# Substitutions in a minibinder against a Bacteroides DUF5035 domain-containing protein

Target sequence: MKKLFFPLLSLCLLTTACKDSVPSPTIEMQGLYVNDGEMDYTRQMEALPPLKVDDELEISLKLDGNGEELNTFLVKEETLGSKETAVEIDFNDLPEETLSDDKEFTDKDNGKLGFKDGVSQTQIGIRAKVQQVTEDGVKLKFYLFSKPVNCEGAKYELEIKTSDKQDD

Starting binder: PSLAEMTAERIKRFFSGYDEKARQKANETAELLLKGDKKSIKKAIKVLKEAADENDDDAEFYFEAMLYHIKKLL

The predicted pose of the binder on its target:
Amino acid sequence: MKKLFFPLLSLCLLTTACKDSVPSPTIEMQGLYVNDGEMDYTRQMEALPPLKVDDELEISLKLDGNGEELNTFLVKEETLGSKETAVEIDFNDLPEETLSDDKEFTDKDNGKLGFKDGVSQTQIGIRAKVQQVTEDGVKLKFYLFSKPVNCEGAKYELEIKTSDKQDD
Amino acid sequence: PSLAEMTAERIKRFFSGYDEKARQKANETAELLLKGDKKSIKKAIKVLKEAADENDDDAEFYFEAMLYHIKKLL
Repeated sequence: MKKLFFPLLSLCLLTTACKDSVPSPTIEMQGLYVNDGEMDYTRQMEALPPLKVDDELEISLKLDGNGEELNTFLVKEETLGSKETAVEIDFNDLPEETLSDDKEFTDKDNGKLGFKDGVSQTQIGIRAKVQQVTEDGVKLKFYLFSKPVNCEGAKYELEIKTSDKQDD
Repeated sequence: PSLAEMTAERIKRFFSGYDEKARQKANETAELLLKGDKKSIKKAIKVLKEAADENDDDAEFYFEAMLYHIKKLL
């Protein structure tokens, strides 16, 4: 049956129902450092040592809308088995001119960035400082949404182990 | 479809994988968005936030992402 055009016509009708689908944005880790160290753990995360209280993890992320403008970035901590936070999260190296001035959308103290019109990609820094040791570790969750209402969003997770013992 | 209609349908679709309580709040949110008056839209924000807070971080992120669209209706 060379007339696959009937399936194609059916696809055209189905694509009318699927036109709400858009490409998801991307979160790409571009740097992962401990305590101002020179080792970049981005490509060898299994080598990332357990962090002690007051250790800092420095994270560099590229955010890309893949043809769409950026809407919202959010970072959340999940401490496994507990609601109490184990790390303090701060933004650093932010291109402030790209951020929305509206406090409902940019709320750095709550880990949220909104973006100005026309921003389709950027790079941000995040610093996570260990406040207490947890047996089951800590998960940092990064979320990115672009402006189309039918965006599925992007999620990236980084698992951190903590220890109160000396390494090495 | 209108922004309100697309946002309402998207919210219901997101919560379709959650329990009945969350789905009911998503349906209520959708109905409020479709009513379209400012009082209903402000209540929709509140109901959606409740659904997000009672569930998981994915739902909290989803609330923040949808807030951008809902605020355009005010």

All structures and binding outcomes here are computed predictions, not measurements.

## R10->N + A65->M

In the starting binder, R10 hydrogen-bonded to the target's C151 backbone and paired with its E152, while A65 touched target F145. With both substitutions, predicted affinity fell, so the start remained the working design. M65 still met F145, but N10 only grazed target V149, probably being too short to replace arginine's bonds.

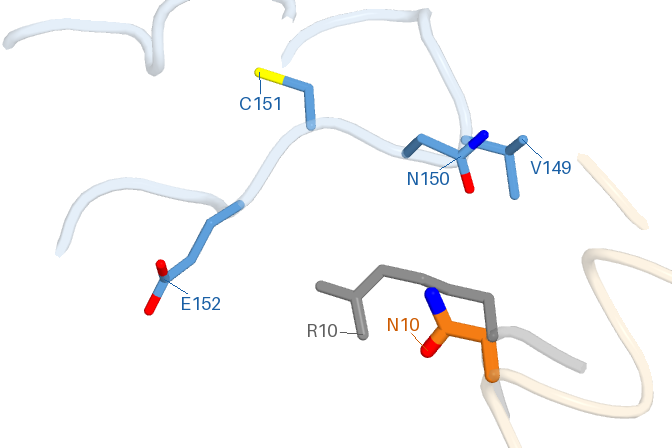
R10->N near target C151 and E152, with the old side chain gray, the new one orange and target residues blue. The close-ups each come from a single predicted structure, whose polar contacts are dashed; the text counts only contacts that most of the models share.

## F61->L + H69->F

On binder helix 4, F61 lay against target L74, Y143, L144 and F145, and H69 hydrogen-bonded to the target's K147 backbone. With this pair in place, modelled engagement was far worse than the working design's. L61 lost L144 and F145, and F69 touched the K147 loop without that bond. Either loss could be responsible.

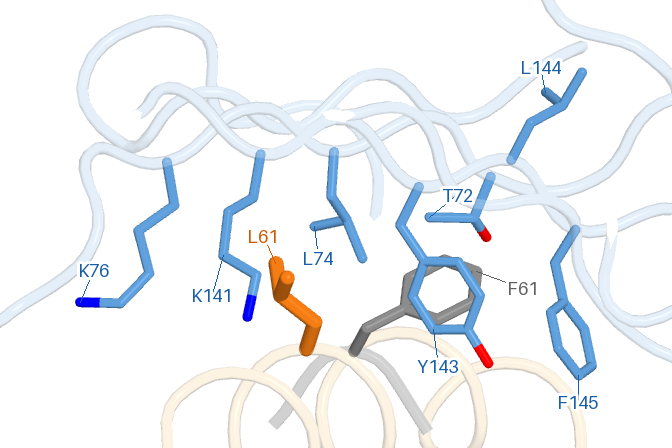
F61->L among target L74, Y143, L144 and F145.

## Y62->F + E64->F

Binder Y62 had no stable partner, while E64 formed a salt bridge with target K112. Predicted binding rose, and this mutant became the working design. F62 remained unengaged, F64 rested against K112, and binder K71 gained a salt bridge to target D102. The ring at 64 may suit lysine's hydrocarbon stem, though neither substitution was tested alone.

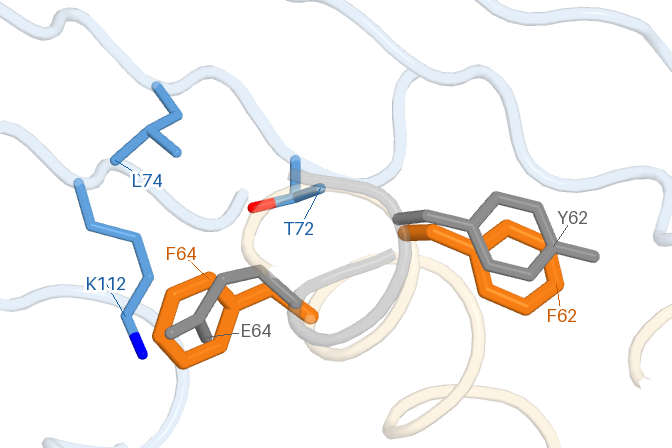
Y62->F + E64->F with target T72, L74 and K112.

## F61->L + L67->F

Binder F61 now also reached target T72, and L67 touched target F105. The mutant's predicted grip loosened greatly relative to the working design. F67 added target E104, but L61 lost T72 and L144, and binder D58 lost its hydrogen bond to target Y143. Leucine may fit these strands poorly.

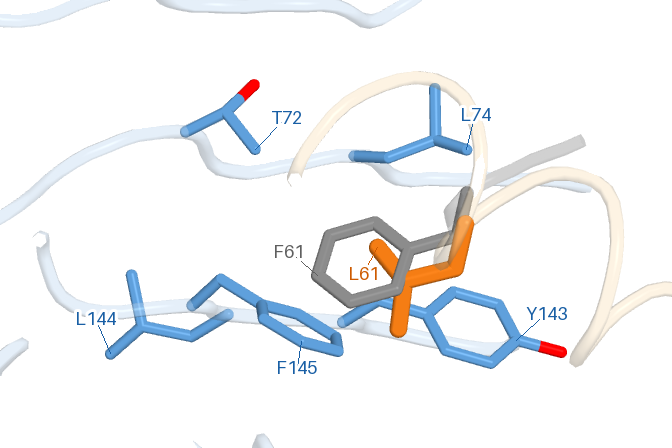
F61->L beside target T72, L74, Y143 and F145.

## R10->T + L67->Y

Binder R10 bonded to the target's V149 backbone and E152, while L67 leaned on target F105. Recognition was predicted to deteriorate with these substitutions. Y67 gained a hydrogen bond to target E104, but T10 merely brushed target V149 and N150. Losing arginine's reach and charge plausibly outweighed the gain.

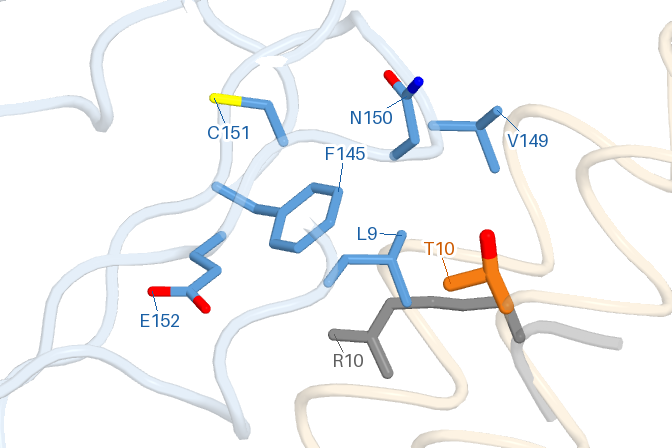
R10->T near target V149, N150 and E152.

## D58->V + L67->R

Binder D58 hydrogen-bonded to target Y143 and paired with target K155; L67 met target F105. In the model, this mutant engaged the target far less strongly than the working design. V58 touched Y143 without either polar bond, and R67 traded F105 for a salt bridge to target E104. The new charge pair apparently could not repay those losses.

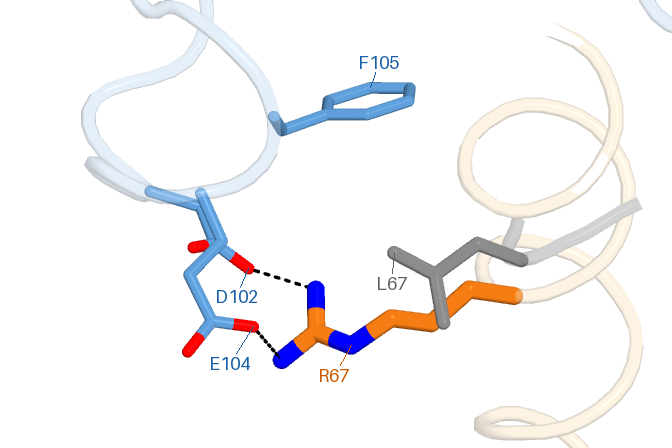
L67->R beside target D102, E104 and F105.

## E60->L + F61->I

Binder E60 formed a salt bridge with target K76, while F61 covered the target strands around L74 and Y143. When both were replaced, predicted affinity rose sharply, and the mutant became the working design.

L60 only skimmed L74. I61 held target T72, L74, Y143 and F145, while binder D57 newly reached Y143 and binder F62 reached F145. Isoleucine branches nearer the backbone than leucine and may seat the helix better, although L60's share cannot be separated.

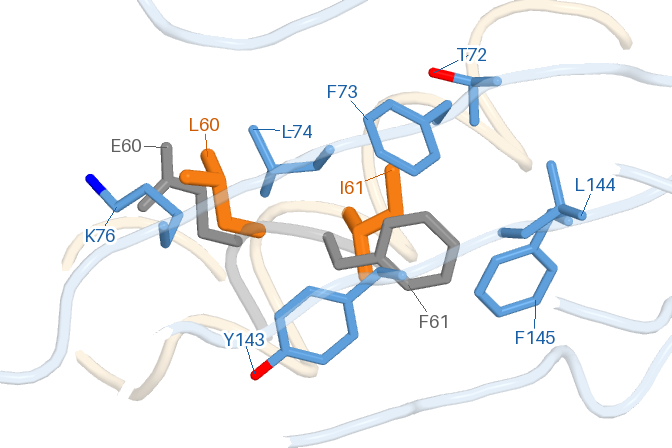
E60->L + F61->I among target T72, L74, K76, Y143 and F145.

## D58->E + F64->L

Binder D58 linked target Y143 and K155, and F64 lay against target K112. With these substitutions, predicted engagement was far worse than the working design's. The binder could not be placed reliably, so contacts offer no explanation.

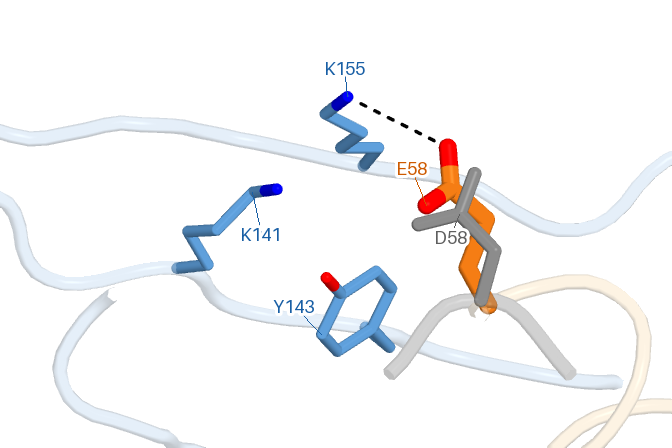
D58->E with target K141, Y143 and K155.

## H69->L + K71->V

Binder H69 bonded to the target's K147 backbone, while K71 paired with target D102 and E104. Computed binding dropped steeply. No dependable bound arrangement emerged, but neither new side chain can form such polar bonds, a possible cause.

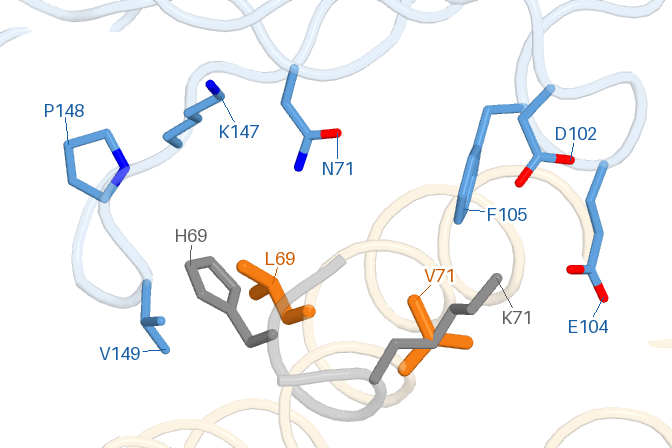
H69->L + K71->V with target D102, E104 and K147.

## M6->V + F62->L

Binder M6 grazed target V149, and F62 rested on target F145. The mutant's modelled grip loosened. V6 settled against V149 and L62 kept F145, but binder R10 lost its salt bridge to target E152. That loss, or the missing aromatic ring, may account for the decline.

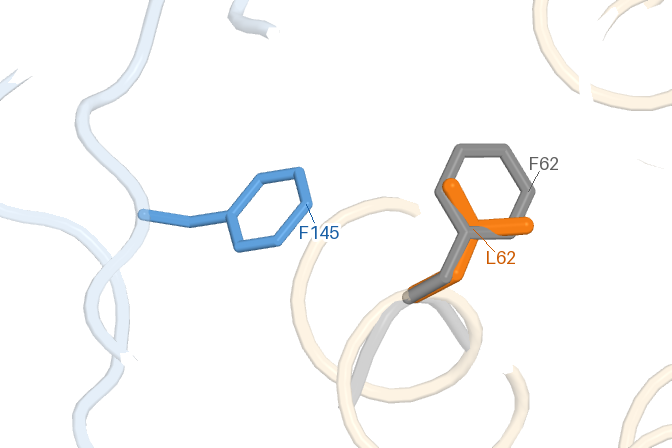
F62->L beside target F145.

## F62->Y + F64->K

Binder F62 and F64 contacted target F145 and K112, respectively. Recognition was predicted to deteriorate severely on replacing them. The binding geometry was uncertain, so repulsion between K64 and K112, or a poorly accommodated hydroxyl on Y62, remains conjecture.

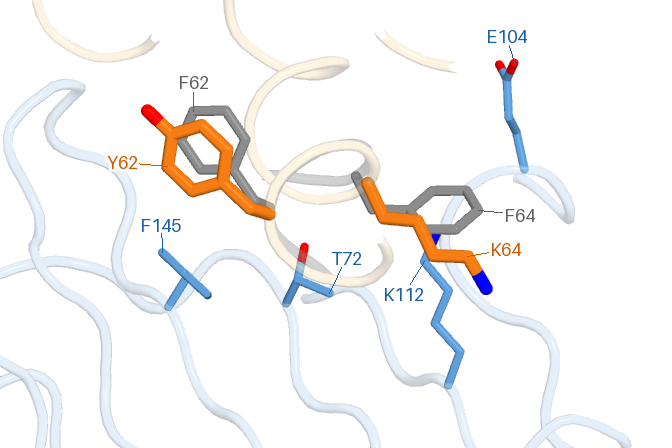
F62->Y + F64->K with target K112 and F145.

## T7->I + H69->F

Binder T7 scarcely reached target V149, while H69 bonded to the target's K147 backbone. This mutant was predicted to engage far less strongly than the working design. I7 stayed peripheral, and F69 lay against target K147, P148 and V149. Phenylalanine again lacked histidine's hydrogen bond, suggesting that added nonpolar contact cannot replace it.

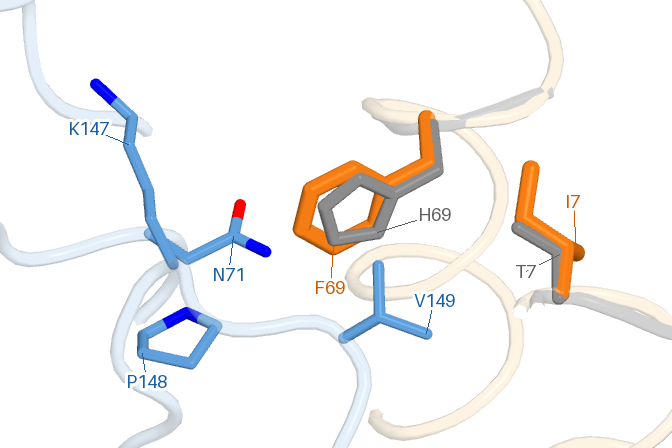
T7->I + H69->F near target K147, P148 and V149.

## M6->L + R10->A

Binder M6 brushed target V149, while R10 bonded to the target's V149 and C151 backbones and paired with its E152. With both substitutions, predicted affinity fell. L6 made firmer contact with V149, but A10 lost all of arginine's polar bonds, the likelier cause.

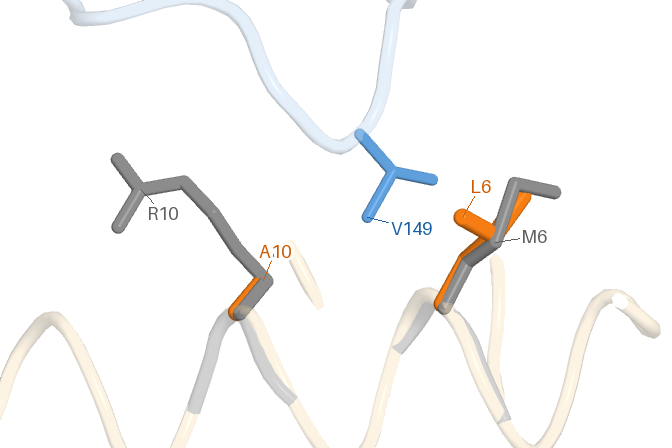
M6->L + R10->A near target V149, with the old binder overlaid on the new pose.

## R10->K + F64->K

Binder R10 held the target loop from V149 to E152, and F64 met target K112. With lysine at both positions, modelled engagement was far worse than the working design's. No trustworthy pose resulted, leaving open whether lysine alone could stand in for R10.

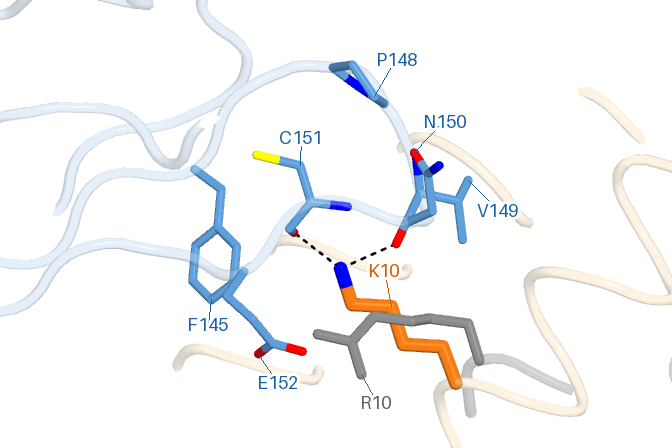
R10->K with target V149, C151 and E152.

## R13->L + F64->K

Binder R13 lightly touched target N150 and E152, while F64 leaned on target K112. Predicted binding dropped sharply. L13 had no lasting contact, K64 put its positive charge beside K112, and the binder's R10 and D57 lost salt bridges to target E152 and K141. Repulsion would fit every mutant carrying K64, though each had a second substitution.

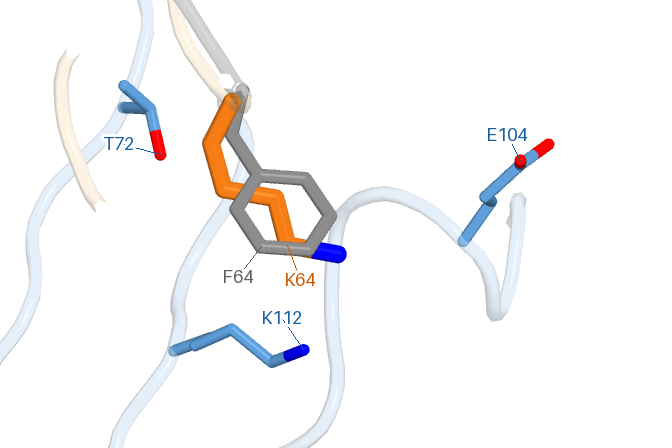
F64->K near target T72, E104 and K112.

## The final design and what the target wants

The best design overall carried E60->L + F61->I + Y62->F + E64->F and was predicted to bind far better than the start.

Final sequence: PSLAEMTAERIKRFFSGYDEKARQKANETAELLLKGDKKSIKKAIKVLKEAADENDDDALIFFFAMLYHIKKLL

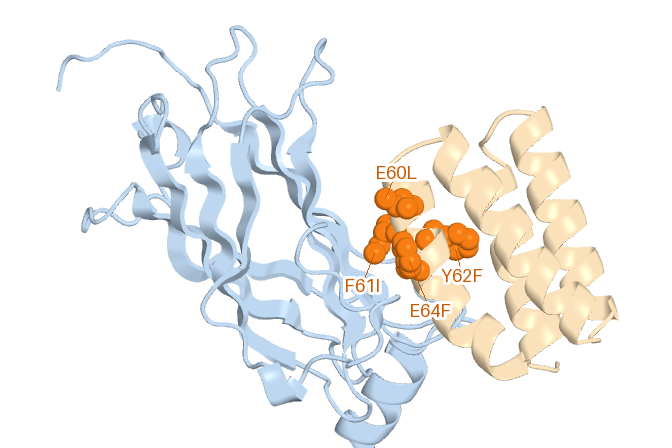
The final complex, with the target pale blue, the binder pale orange and side chains differing from the start as orange spheres.

The predictions favor a hydrophobic center on binder helix 4: isoleucine at 61 against target T72, L74, Y143 and F145, and phenylalanines at 62 and 64 against target F145 and K112. Leucine at 60 accompanied them but made little contact, while binder L67 and Y68 covered target F105.

Around that center, they favor keeping the binder's polar anchors: R10 for the target's V149 to E152 loop, D57 and D58 for target K141 and K155, H69 for the target's K147 backbone, and K71 for target D102 and E104.

They argue against shortening binder R10, replacing D58, or using leucine at 61, lysine at 64 or phenylalanine at 69. Because substitutions always came in pairs, each single-position preference is an inference.